User: The target is the response regulator MprA from Tautonia: MAPRLLIVEDDFTLSEVWRTVFSARGWEVSVASSVAEGLARLDPAPDYLILDLQLPDGAGEAVLRRVRDSGLKTRVAVTTGSDDASRLAALEPEALFRKPVDVVDVWRLGSLSEAG

The starting nanobody, numbered sequentially along its chain, is: QVQLQESGGGLVQAGGSLRLSCAASGGDISFFNLAWFRQAPGKAREFAAGIKRRGGSTDYEDSVKGRFTISRDNAKNTMYLQMNSLKPEDTAVYYCAAASDFFDLDITRPENMQYWGKGTQVTVSS

A model of the two together, with the target as the first chain:
């Protein structure tokens, strides 16, 4: 079964880079551009979530909290411009990347998706 | 972007000790699995020691087990490798490396690392 990736990101250029890289590797990719849309797309549960914490309708960590509170096995990478690492550590994301996220970082992660 | 910089390498007599440091910038190492790899002349880059982000479990290549100790200080954003009882076969360029937990990959494999330092030379003379 192809891995399912949910991208929650309001920057269209960046979200399309994510989509392109992982779709080219056969992943099933879904994109949400807001907290509300991200929450709605947690069913069915994605295998992976790439989550921008700064979204137009609120703080993106609400999506991460829902993942954890719902008992989903989703592995989460967060992107943030914020330095509030202690608050984020309590939610235990699998990865945290400081903004700006450039295309090289996206390609590197895509390449790692085939490693094993 | 995360950048890693090794220090502490140099020339040491067999039986001696060195402590390598790997300082990170542009990212918080508390979110990464961390490892040291080494590359001896004419050989492939190979795993030496690793420390997991969660639980702090460590793993060592058999030839360094009991002599090398990996540790991390998240407050200083720095990883360390304490190398004791050094042998001439420990001579190599030592690289620090970091990988997120996102794909839960085997940290003993260099192709699974996201970020690399530039390396520091360790030379053990007999």
């Amino acid at each position: 079964m192809a891995p399912r990736l949910l991208i929650v990101e309001d920057d269209f250029t960046l979200s399309e880079v994510w989509r392109t890289v992982f779709s080219a590797r056969g992943w099933e990719v879904s994109v949400a551009s807001s907290v509300a849309e991200g929450l709605a797309r947690l069913d069915p549960a994605p295998d992976y979530l790439i989550l921008d914490l700064q979204l137009p309708d609120g703080a993106g960590e609400a999506v991460l909290r829902r993942v954890r509170d719902s008992g989903l096995k989703t592995r989460v990478a967060v992107t943030t411009g914020s330095d509030d690492a202690s608050r984020l550590a309590a939610l235990e994301p699998e990865a945290l990347f400081r903004k700006p996220v450039d295309v090289v970082d996206v390609w590197r992660l895509g390449s790692l998706s085939e490693a094993g | 972007q995360v950048q890693l910089q090794e220090s502490g390498g140099g020339l040491v007599q067999a039986g001696g000790s060195l402590r390598l440091s790997c300082a990170a910038s542009g990212g918080d190492i508390s979110f990464f699995n961390l490892a040291w790899f080494r590359q001896a002349p004419g050989k492939a880059r190979e795993f030496a020691a690793g420390i997991k982000r969660r639980g702090g479990s460590t793993d060592y290549e058999d030839s360094v087990k009991g002599r090398f100790t990996i540790s991390r200080d998240n407050a200083k954003n720095t990883m360390y490798l304490q190398m004791n009882s050094l042998k001439p076969e420990d001579t190599a360029v030592y690289y620090c490396a970091a990988a997120s937990d996102f794909f839960d990959l085997d940290i003993t494999r260099p192709e699974n690392m996201q970020y690399w330092g530039k390396g520091t030379q360790v030379t053990v003379s007999s």

Reply: All structures and binding outcomes here are computed predictions, and none comes from an experiment.

User: What happens with Asp104 to Leu, in the binder's CDR3?

Reply: Asp104 rests against the target's Arg75. The mutant is predicted to bind much more weakly than the starting design, our template, and has no reliable pose. Removing a negative charge beside that arginine may be the cost.

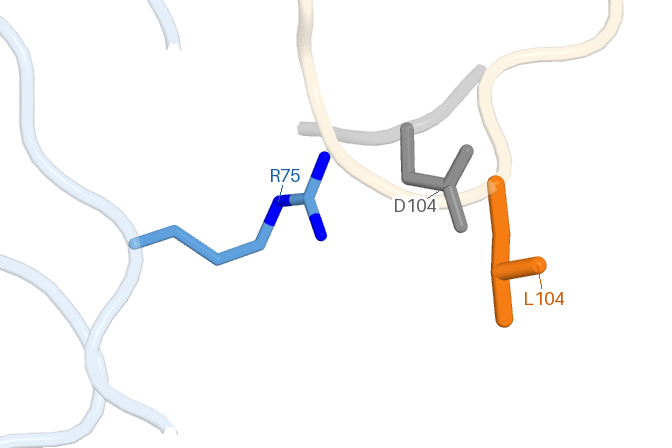
Asp104 to Leu is overlaid on the template's pose near Arg75, with the old side chain gray, the new one orange and target residues blue. Only one of the repeated predictions is pictured each time, with dashes for its possible hydrogen bonds; the text counts only contacts that most of the models share.

User: And Asp101 to Arg together with Phe102 to Trp?

Reply: In CDR3, Asp101 hydrogen bonds through its backbone to the target's Arg75 and Glu94. Phe102 lies against the target's Tyr48, Leu49, Ile50, Arg75, Val76, Ala77 and Leu109. Predicted affinity is far lower, with no dependable pose. The larger side chains may crowd this patch, but their effects cannot be separated.

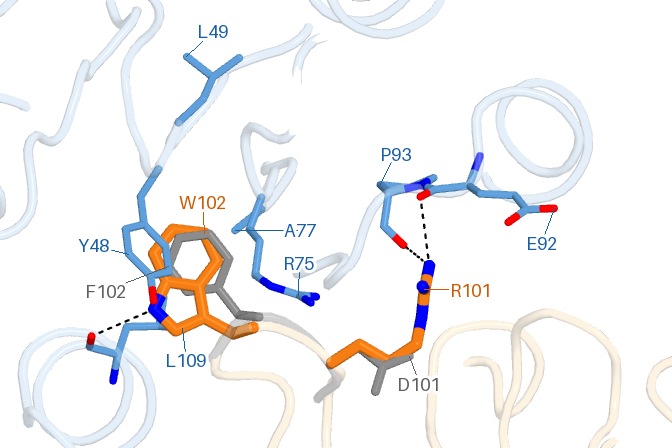
Asp101 to Arg and Phe102 to Trp are shown with target residues including Tyr48, Arg75 and Glu92.

User: What about Phe102 to Leu alone?

Reply: Phe102 covers that largely hydrophobic patch, and its backbone bonds to Arg75. Predicted affinity is about the same, so the template stays. Leucine keeps the bond and the contacts with Tyr48, Arg75, Val76 and Ala77, while the binder's Phe31 gains the target's Ala85. A smaller nonpolar group apparently suffices.

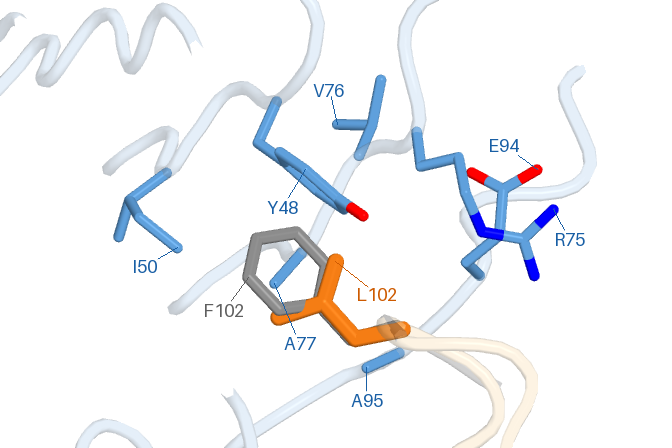
Phe102 to Leu is shown with the target's Tyr48, Arg75, Val76 and Ala77.

User: How does Asp101 to His fare?

Reply: Besides its backbone bonds, Asp101 presses against the target's Glu94. This mutant underperforms badly in silico and finds no convincing pose. Histidine could in principle make the same backbone bonds, so the short, acidic side chain probably matters for fit or loop shape.

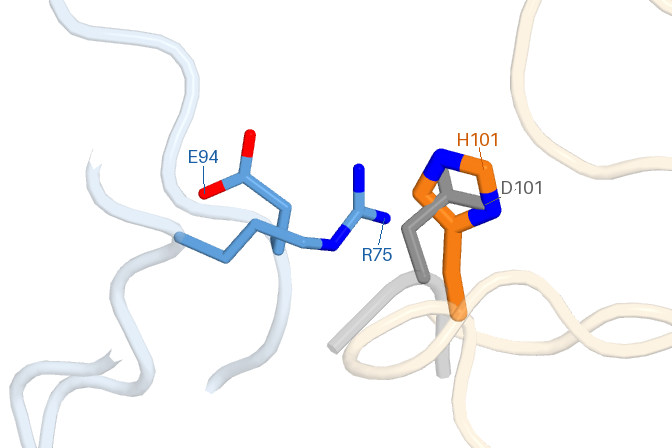
Asp101 to His is shown with the target's Arg75 and Glu94.

User: What does the binder's Arg109 to Tyr do?

Reply: This CDR3 arginine has no consistent contact with the target. The mutant is predicted to bind far more weakly and cannot be placed with confidence. Contacts do not explain this, though the arginine may support the loop's conformation.

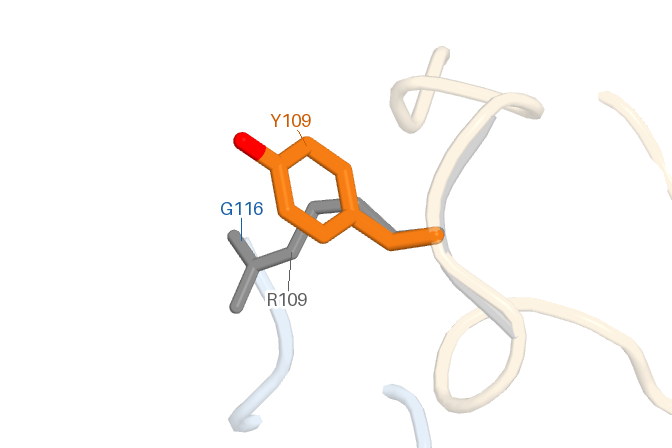
Arg109 to Tyr is overlaid on the template's pose near the target's Gly116.

User: And Asp104 to Tyr?

Reply: Asp104 again starts against the target's Arg75. Predicted affinity is much lower, and the pose is uncertain. Tyrosine and leucine are both neutral and bulkier than aspartate, which suggests that this position favors an acid.

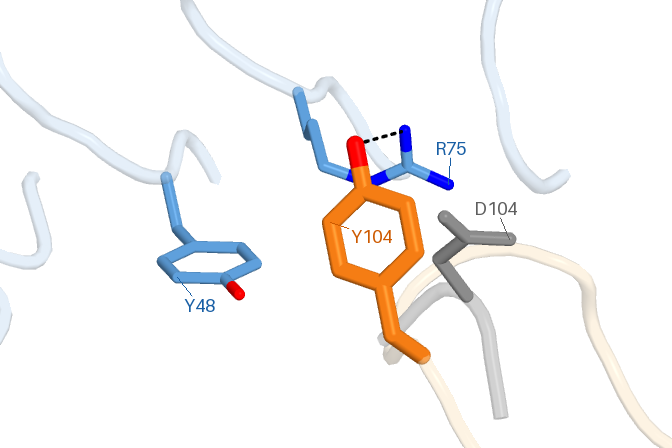
Asp104 to Tyr is shown with the target's Tyr48 and Arg75.

User: In CDR1, what about Gly27 to Arg?

Reply: The binder's Gly27 only grazes the target's Arg98. The mutant falls far below the template in silico, without a trustworthy pose. A long, positive side chain might be repelled by Arg98.

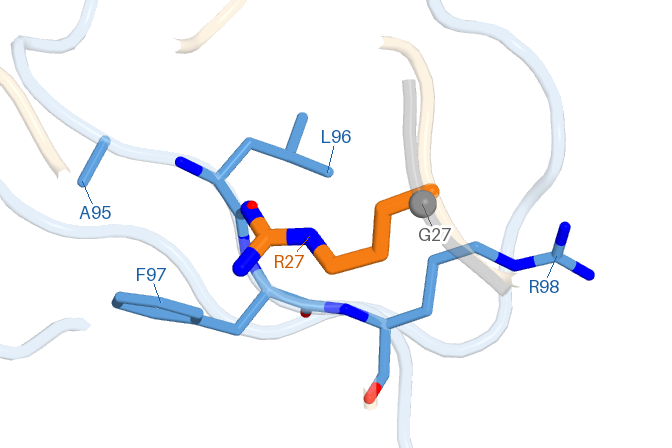
Gly27 to Arg is overlaid on the template's pose beside the target's Ala95, Leu96, Phe97 and Arg98.

User: What comes of Phe102 to Asp?

Reply: Phe102 sits on the patch around the target's Tyr48, Val76 and Ala77. The mutant is predicted to bind much more weakly, and no clear pose emerges. Since leucine is tolerated, the likely penalty is burying a charge against nonpolar surface.

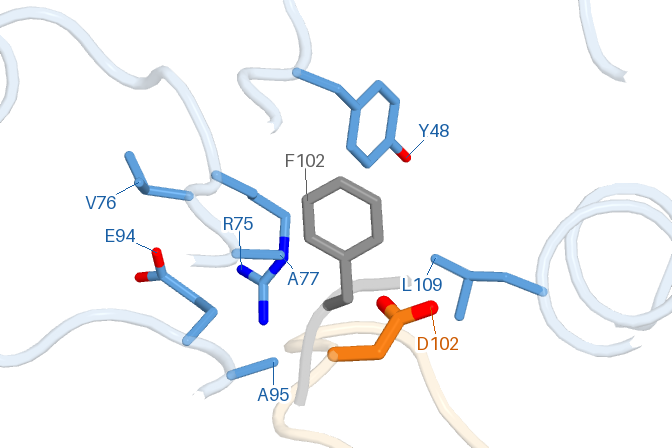
Phe102 to Asp is overlaid on the template's pose among target residues including Tyr48, Val76 and Ala77.

User: In CDR2, how about Arg53 to Asn?

Reply: Arg53 hydrogen bonds to the backbone of the target's Pro93. Predicted affinity is far lower, with no settled pose. Asparagine may be too short to reach, and it lacks the positive charge that could suit this acidic loop.

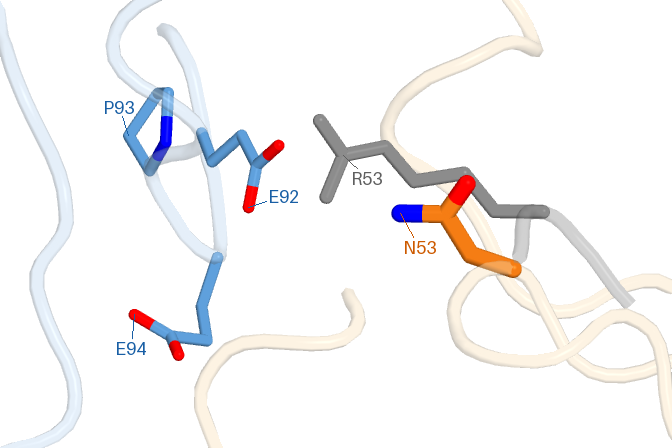
Arg53 to Asn is shown with the target's Glu92, Pro93 and Glu94.

User: And Gly27 to Thr?

Reply: The glycine has only its marginal contact with the target's Arg98. This mutant outperforms the template in silico and replaces it. Threonine scarcely reaches Arg98 either, so contacts do not account for the gain. A small, neutral side chain may steady CDR1 without arginine's bulk or charge.

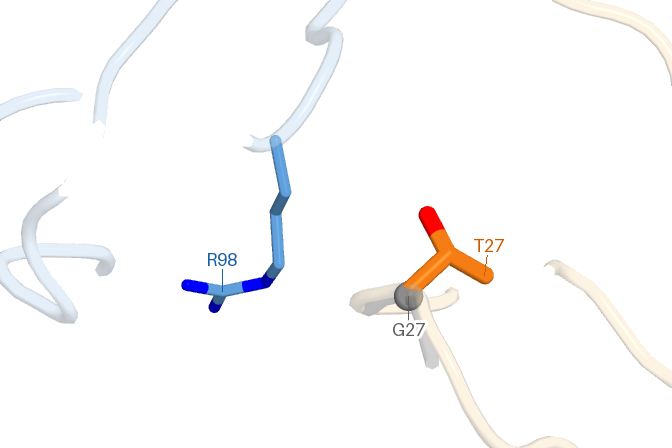
Gly27 to Thr is shown with the target's Arg98.

User: What does Arg54 to Glu do on that template?

Reply: Arg54, in CDR2, hydrogen bonds to the backbone of the target's Glu92. The mutant is predicted to bind far more weakly and lacks a credible pose. Glutamate cannot donate that bond, and the target's Glu92 and Glu94 probably repel it.

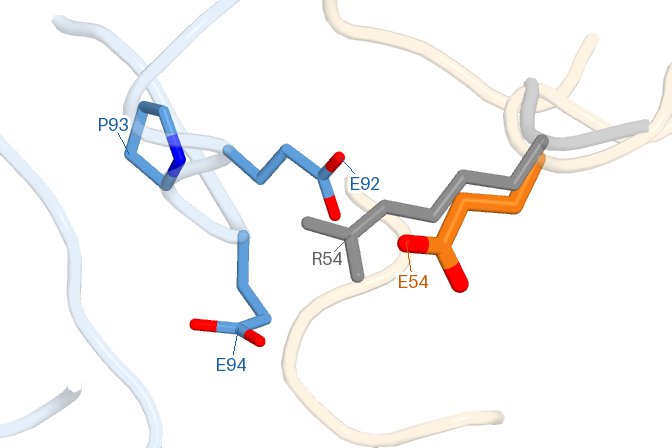
Arg54 to Glu is overlaid on the template's pose beside the target's Glu92, Pro93 and Glu94.

User: What about Asp28 to Glu with Phe32 to Leu?

Reply: In CDR1, Asp28 just brushes the target's Ala85 and Arg98, while Phe32 makes no lasting contact. Predicted affinity is higher, and both substitutions enter the template. Glu28 meets the target's Leu96 and forms a salt bridge with Arg98. Leu32 stays off the target, and the binder's Gln114 loses its backbone bond to the target's Arg108. Glutamate's extra reach is a plausible cause, but neither substitution is tested alone.

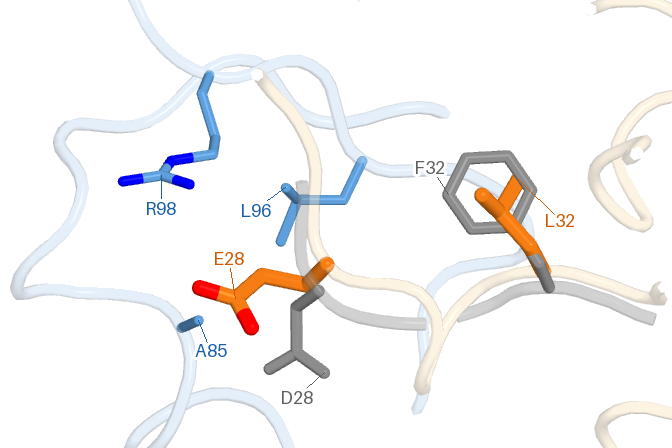
Asp28 to Glu and Phe32 to Leu are shown with the target's Ala85, Leu96 and Arg98.

User: And Ala99 to Lys?

Reply: Ala99, in CDR3, has no stable contact with the target. The mutant is predicted to bind more tightly and becomes the template. Lysine makes no steady contact either, while Arg54 loses its bond to the Glu92 backbone and Asp104 eases away from Arg75. These changes do not explain the improvement, which may arise within the binder.

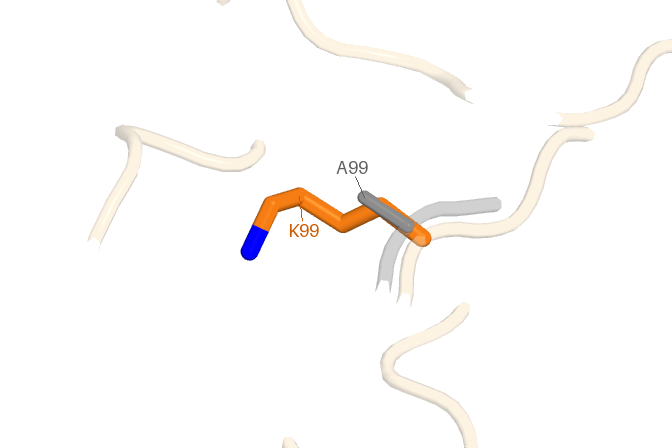
Ala99 to Lys is shown, with no target residue near enough to draw.

User: How does Glu111 to Gln compare?

Reply: Glu111, in CDR3, bonds through its backbone to the target's Arg108. Predicted affinity is essentially unchanged, and the template is retained. Glutamine keeps the bond, so the charge seems dispensable. Elsewhere, the binder's Phe31 trades the target's Leu88 and Ala89 for Ala85.

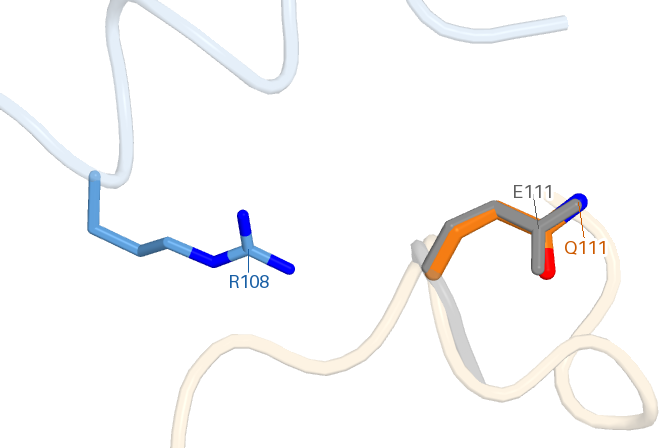
Glu111 to Gln is shown with the target's Arg108.

User: And Asp104 to Glu?

Reply: Asp104 now only skims the target's Arg75. The mutant performs about as well as the template in silico and is not carried forward. Glutamate lies against Arg75 and forms a salt bridge, without evident benefit. Given the leucine and tyrosine results, keeping an acid seems to matter more than making that bridge.

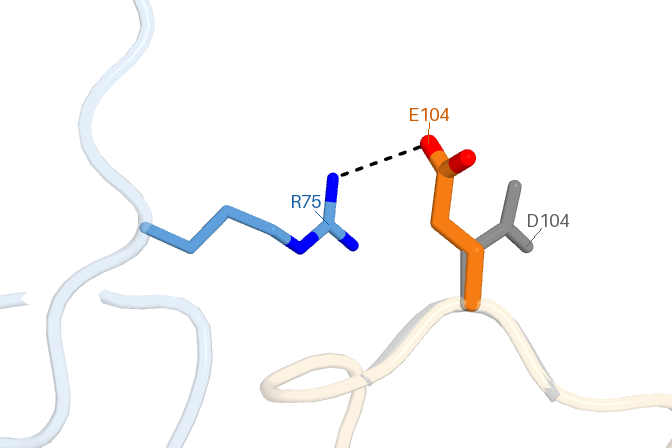
Asp104 to Glu is shown with the target's Arg75.

User: Which design is best overall, and what does this target want?

Reply: The best combines Gly27 to Thr, Asp28 to Glu, Phe32 to Leu and Ala99 to Lys. It has a confidently modelled interface and is predicted to bind much more tightly than the starting design: QVQLQESGGGLVQAGGSLRLSCAASGTEISFLNLAWFRQAPGKAREFAAGIKRRGGSTDYEDSVKGRFTISRDNAKNTMYLQMNSLKPEDTAVYYCAAKSDFFDLDITRPENMQYWGKGTQVTVSS

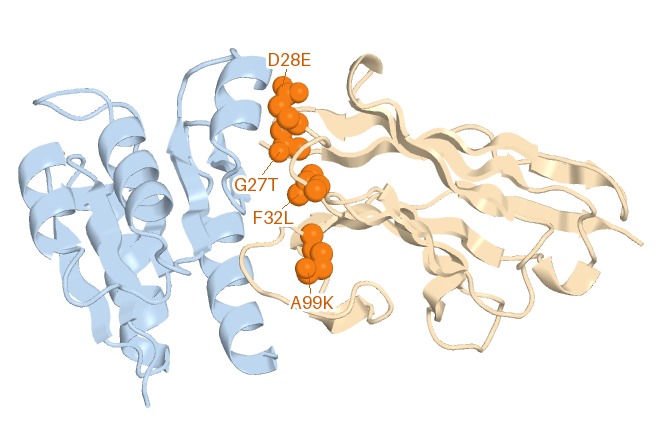
The final complex shows the target in pale blue, the binder in pale orange and the substituted side chains as orange spheres.

The predictions favor a hydrophobic CDR3 tip, with Phe or Leu at binder position 102 against the target's Tyr48, Val76 and Ala77. The binder's Phe103 contacts the target's Phe22, Trp27 and Leu109, Leu105 meets Leu112, and Phe31 meets Leu88, Pro93 and Leu96, though these three binder positions are never varied.

Around that core, they favor Asp101 and an acid at 104 near the target's Arg75, Arg53 and Arg54 by its acidic Glu92 loop, and Thr27 near its Arg98. Glu28, bridging to Arg98, is favored in combination with Leu32. Lys99 and Arg109 appear useful without steady target contact.

The predictions argue against an acid at binder positions 54 or 102, arginine at 27, asparagine at 53, histidine at 101, tyrosine at 109, and bulky neutral side chains at 104.